A nanobody against a Bacteroides DUF4325 domain

A lysine on one of the target's helices sits among three of the starting nanobody's tyrosines, with a glutamate one turn along and a strand nearby. The target is a DUF4325 domain-containing protein from Bacteroides. Structures and outcomes here are computed, not measured, with each effect judged by comparing modelled complexes.

Target sequence: MKNVVLLKDILKDNQYPEAGVLLFKIAKEAIDNGETLILNMCEVESVPTVFMNTSFGELIASYGVEKTKKVFLFKSITKAQVQRIRKYFADYENIVMKKD

Starting nanobody: QVQLQESGGGLVQAGGSLRLSCAASGSGFSIYYAGWYRQAPGKQRELVAHSYSSGSTGYADSVKGRFTISRDNAKNTVYLQMNSLKPEDTAVYYCNAILRSSSGTFRIYWGQGTQVTVSS

Co-folded model of the target and the binder:
Amino acid sequence: MKNVVLLKDILKDNQYPEAGVLLFKIAKEAIDNGETLILNMCEVESVPTVFMNTSFGELIASYGVEKTKKVFLFKSITKAQVQRIRKYFADYENIVMKKD
Amino acid sequence: QVQLQESGGGLVQAGGSLRLSCAASGSGFSIYYAGWYRQAPGKQRELVAHSYSSGSTGYADSVKGRFTISRDNAKNTVYLQMNSLKPEDTAVYYCNAILRSSSGTFRIYWGQGTQVTVSS
């Protein structure tokens, strides 16, 4: 069964830290069930770092980078947004490795 | 159009019990995640208890052993059984739910809140 999040709806109704926590809650259970999650980026103008910290960042802290990358299937995403999200994941890996 | 309706709040003496209910109106969905939050005057809203569809549950340390979250999926209703209530449990209690439609789309809802007042 497909799992779909319309990101615009989460961002419209919530402040960015809370919106990120909500995405985390959805994705956490998808990972635990061995499922994937379609993240539909239609009409999303920006993906603020604070949102990524409470969503992608918390998922990476809980499951690691690879499981976090694999749970998401992006739809309607721009090239610029792809590059921004890829950089976020890369920067997170560098920070974690430099601490140890 | 889905709405969350909270009920079961009220005034109770310390040591008493209340059961809160959060009913999701409508059909064509399942409860993927449900959480109870509370907010006392002058404080930030805090998570009290939550339940995932997997059966995983969690509680704030301040309520462990006294509060129990449960659900009735046939009624699309989530419950918070609150036992051994203390004056410090006084707050507005909010239901938060993440619902999954039959097409697999997630929607997030908050209830309007229900007042719980515990007198000494």

Numbering runs sequentially along each chain. The lysine is target K25, on the helix carrying L22, I26 and E29; target N3, V4 and V5 lie in the strand. Every replacement is in the nanobody, and each mutant is compared with its parent, the best design so far.

The first mutant is Y33L+Y52W+F106W+R107Q. Binder Y33 and Y52 flank target K25, F106 lies against target N3, V5, I26 and L37, and R107 forms a salt bridge with target D9. Predicted binding is far weaker. The model cannot place the mutant reliably, and no single replacement can be blamed.

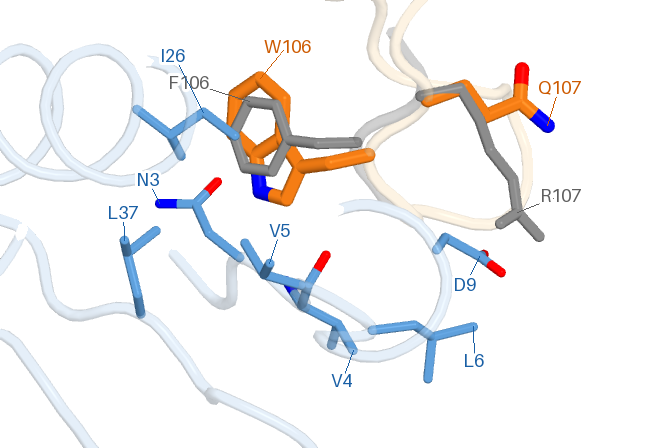
F106W and R107Q near target V5, D9 and I26, with old side chains gray, new ones orange and target residues blue. These views use one predicted model apiece and draw its polar contacts as dashes; the description keeps to bonds found in a majority of the models.

S53R+F106Y changes the same CDR3 phenylalanine and a CDR2 serine that hydrogen-bonds to target E29. The result is weaker predicted binding, with no dependable arrangement. Arginine might complement glutamate, but its bulk, or tyrosine's added hydroxyl, may not fit.

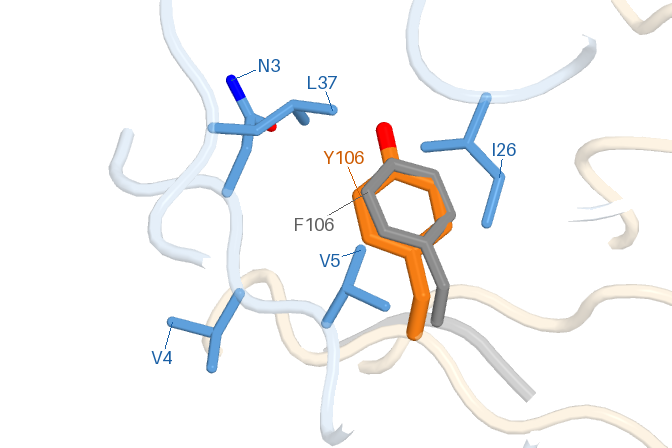
F106Y beside target N3, V5, I26 and L37.

F106H+I108P alters F106 and a CDR3 isoleucine resting on target I10 and L22. Predicted binding is stronger, and this becomes the parent. H106 loses target L37 but adds a hydrogen bond to the target V4 backbone, while P108 keeps both isoleucine contacts. That bond, or proline stiffening the loop, could explain the gain.

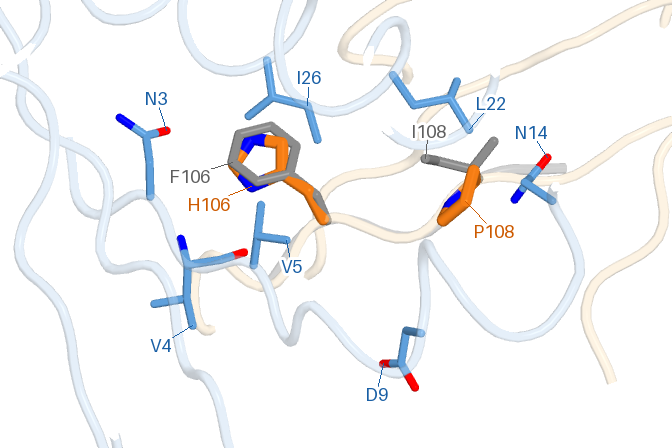
F106H and I108P near target V4, L22 and I26.

In Y32F+Y33P+S53G+P108S, the outgoing CDR1 residue Y32 hydrogen-bonds to the backbone of target I26 and A30; Y33, S53 and P108 contact target K25, E29 and L22, respectively. Predicted binding weakens, and the placement is uncertain. Adding glycine and moving a proline may disturb the loops' shapes.

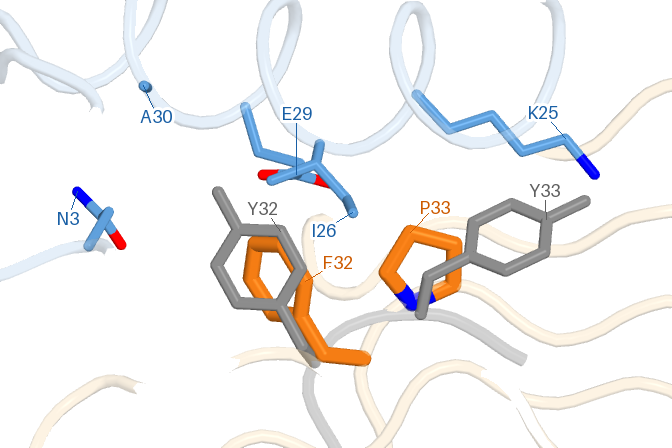
Y32F and Y33P near target K25, I26 and E29.

Y32F+H106F removes the hydrogen-bonding groups from Y32, on the target helix, and H106, beside the strand. Predicted binding is far stronger, making this the parent. F32 lies against target K25, I26 and E29, F106 retains backbone pairing with target V4, and binder I98 gains contact with K25. Hydrogen bonds from binder Y33, S53 and S54 disappear, so better nonpolar packing may outweigh them.

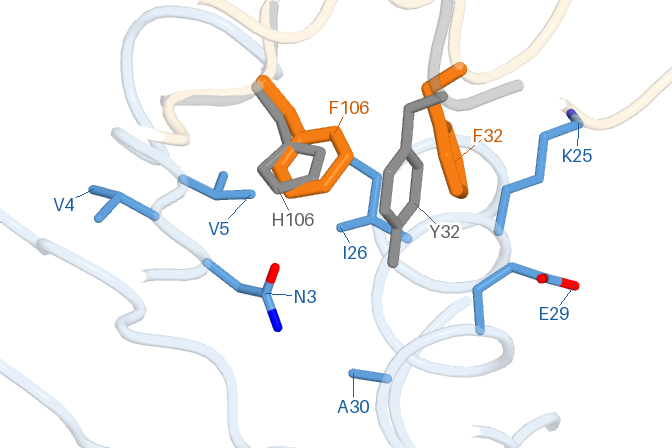
H106F and Y32F near target V5, K25, I26 and E29.

Y52N+N96S shrinks a CDR2 ring covering target K25 and E29 and a CDR3 asparagine grazing target L22. This pair gives weaker predicted binding. N52 hydrogen-bonds to K25, but S96 has no lasting contact, and binder I98 and P108 lose K25 and L22, respectively. A hydrogen bond seems a poor substitute for the lost packing.

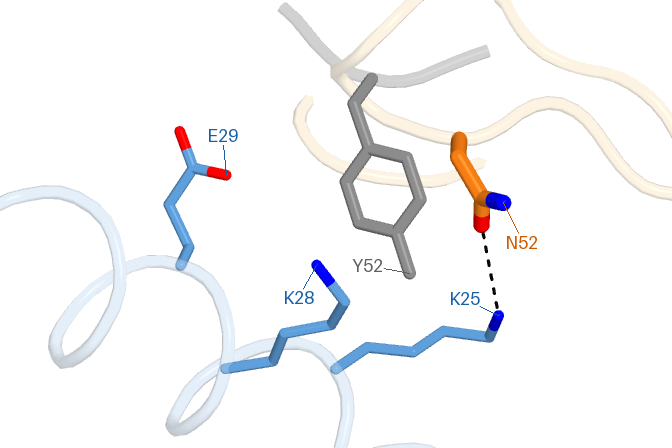
Y52N beside target K25, K28 and E29.

Y33W+S54F+S102N+T105V replaces Y33, against target K25, and three residues lightly touching target E29, M1 and V4, respectively. The mutant is predicted to bind more weakly. W33 still meets K25, F54 rests on E29, N102 loses its slight contact and V105 stays marginal. These contacts do not explain the decline.

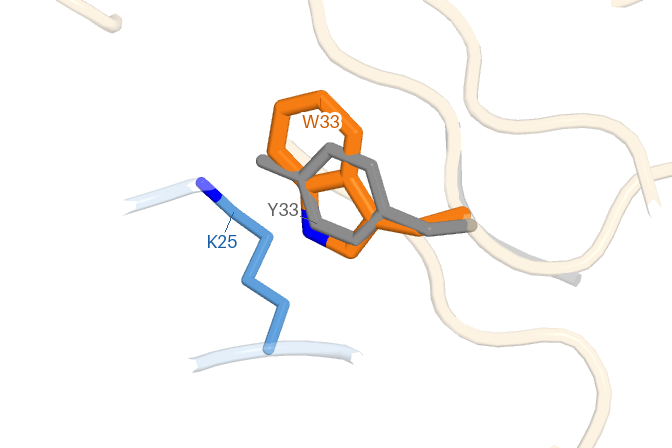
Y33W beside target K25.

G104Y+F106Y changes the two CDR3 residues whose backbones pair with target V4. Predicted binding becomes much weaker. Both pairings survive, Y104 reaches target M1 and Y106 hydrogen-bonds to target N3, but binder R100 loses its contacts with M1, K2 and N3. The tyrosines may displace the arginine.

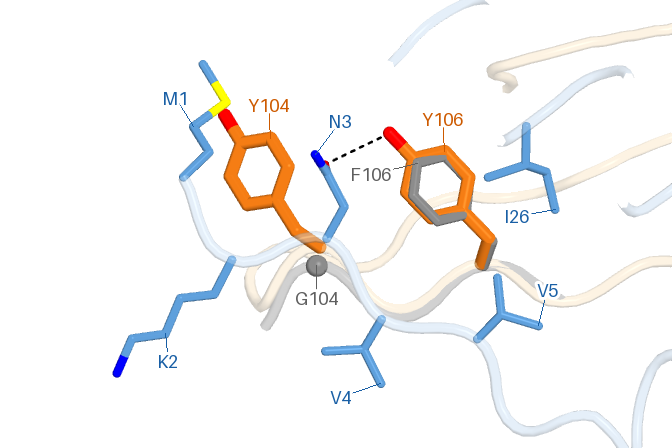
F106Y and G104Y near target M1, N3 and V4.

R100E+R107K changes that arginine and the one paired with target D9. Far weaker binding is predicted, without a trustworthy complex. Lysine preserves the charge at 107, whereas glutamate cannot donate R100's side-chain hydrogen bonds, making R100E the likelier, though unproven, cause.

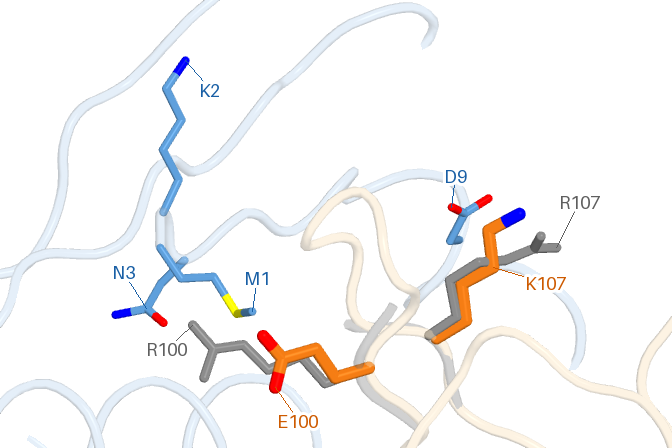
R100E and R107K, laid onto the parent's pose, near target M1, K2, N3 and D9.

Y52H+S54D replaces the ring over target K25 and E29 and a serine brushing E29. Predicted binding is weaker. H52 only skims E29, D54 makes no stable contact, and packing by binder I98 and P108 diminishes. The smaller ring probably covers less helix, and aspartate may repel E29.

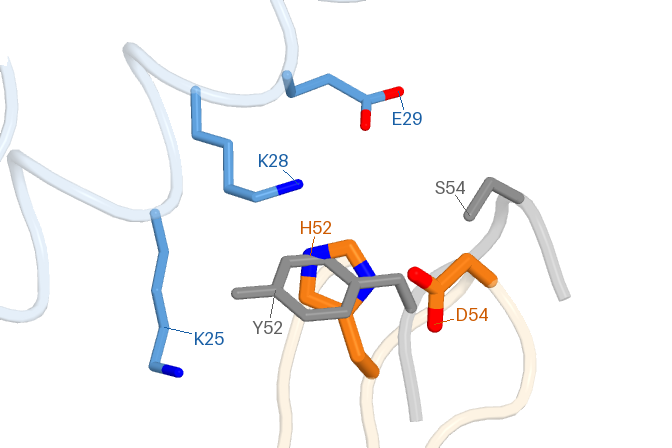
Y52H and S54D near target K25, K28 and E29.

S101I+S103G changes the CDR3 tip, where S101 has no persistent contact and S103 just reaches target K2. Predicted binding turns out far weaker. Contacts at both positions are unchanged and offer no explanation; the loop's preferred shape may have shifted.

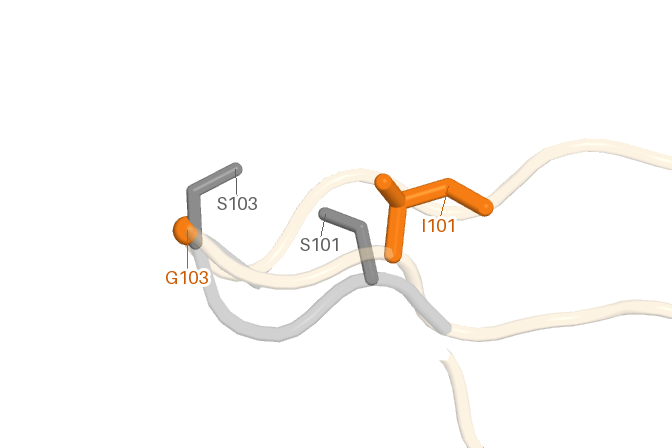
S103G and S101I, with no target residue close enough to draw.

Y52M+S102T+G104D+F106S replaces the helix-covering tyrosine, a serine near target M1 and both partners of target V4. Predicted binding is much weaker, and the model finds no convincing placement. Losing two aromatic rings plausibly removes too much packing.

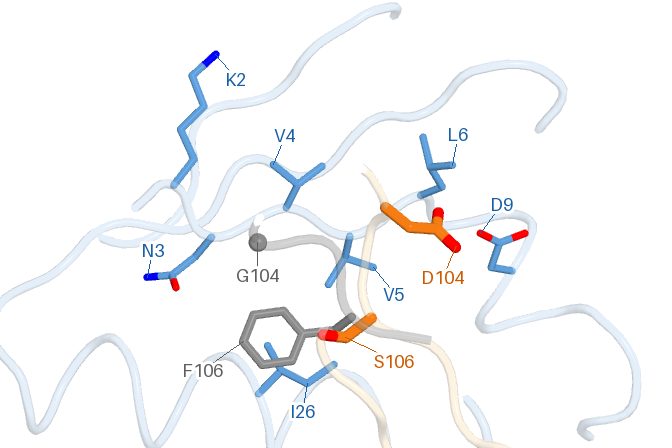
F106S and G104D, laid onto the parent's pose, near target N3, V4 and I26.

F32S+S53A+R107H+P108D changes F32 on the target helix, S53, now without steady contact, R107 at target D9, and P108 against target D9, I10 and L22. Predicted binding strengthens, and this mutant becomes the parent. S32 only grazes target E29, H107 makes no lasting contact, D108 retains L22, and F106 loses target V4 and V5. Meanwhile, binder A53 and S54 hydrogen-bond to E29 and Y52 reaches target K28. A closer fit of CDR2 may compensate for the losses.

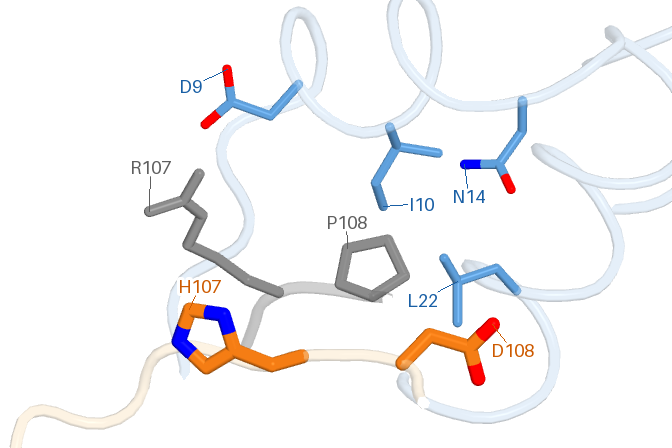
P108D and R107H near target D9, I10 and L22.

N96R+R100N replaces N96, now hydrogen-bonded to target K25, and the arginine holding target M1, K2 and N3. Far weaker predicted binding follows, with the complex poorly defined. R96 could repel K25, and N100 may be too short to make R100's contacts.

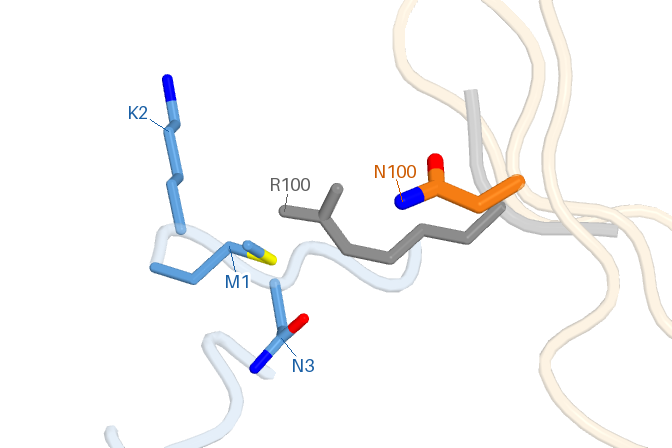
R100N, laid onto the parent's pose, near target M1, K2 and N3.

S32F+F106W enlarges S32, at the edge of target E29, and F106, against target N3 and I26. Predicted binding is far weaker, with no reliable placement. An earlier parent accommodates F32, which casts suspicion on tryptophan, although the surroundings have since changed.

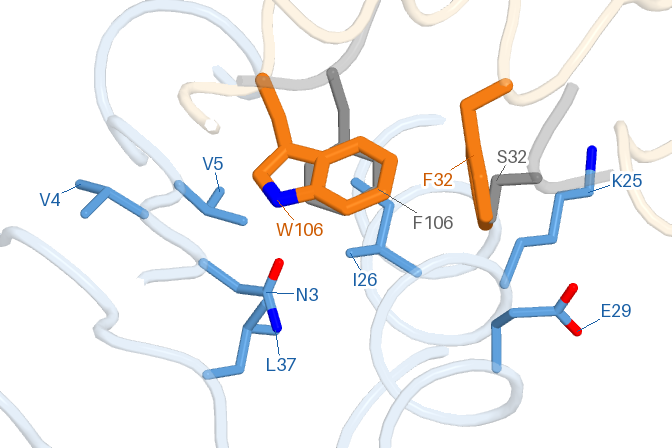
S32F and F106W near target N3, K25, I26 and E29.

F106W+H107R changes that same ring and its neighbour, which lacks steady contact. This mutant is predicted to bind much more weakly. W106 touches target I26 and hydrogen-bonds to the target V4 backbone, but R107 does not regain target D9. Binder G104 loses its pairing with V4 and R100 loses target M1, suggesting that the larger ring pushes the loop out of position.

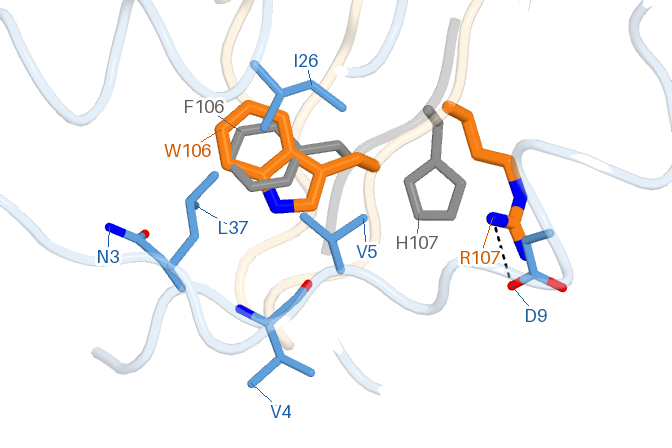
F106W and H107R near target V4, D9 and I26.

The best design overall differs from the start by Y32S+S53A+R107H+I108D. Its predicted binding is far stronger than the starting nanobody's, and its interface is modelled with confidence.

Final nanobody: QVQLQESGGGLVQAGGSLRLSCAASGSGFSISYAGWYRQAPGKQRELVAHSYASGSTGYADSVKGRFTISRDNAKNTVYLQMNSLKPEDTAVYYCNAILRSSSGTFHDYWGQGTQVTVSS

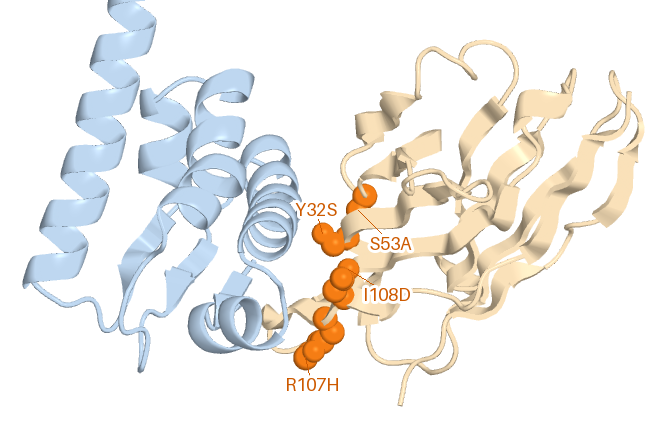
The final complex, with the target pale blue, the binder pale orange and side chains differing from the start as orange spheres.

The predictions favor a binder that grips both helix and strand, though every mutant combines replacements, so individual preferences remain inferences. On the helix, target K25 suits packing from binder Y33, Y52 and I98, plus hydrogen bonds from the uncharged framework Y37 and CDR3 N96. Target E29 suits small, neutral residues at binder 53 and 54, while target L22 and I26 meet the nonpolar I98.

Along the strand, the predictions favor arginine at binder 100 for target M1, K2 and N3, glycine at 104 pairing with target V4, and phenylalanine at 106 against target N3 and I26. Positions 32, 107 and 108 are more permissive, and the salt bridge to target D9 appears dispensable. The replacements to avoid, judging by the weaker predictions they accompany, are tyrosine, tryptophan or serine at 106, loss of R100 or Y52, bulky or acidic residues at 54 and 104, and changes at the CDR3 tip, even where it hardly meets the target.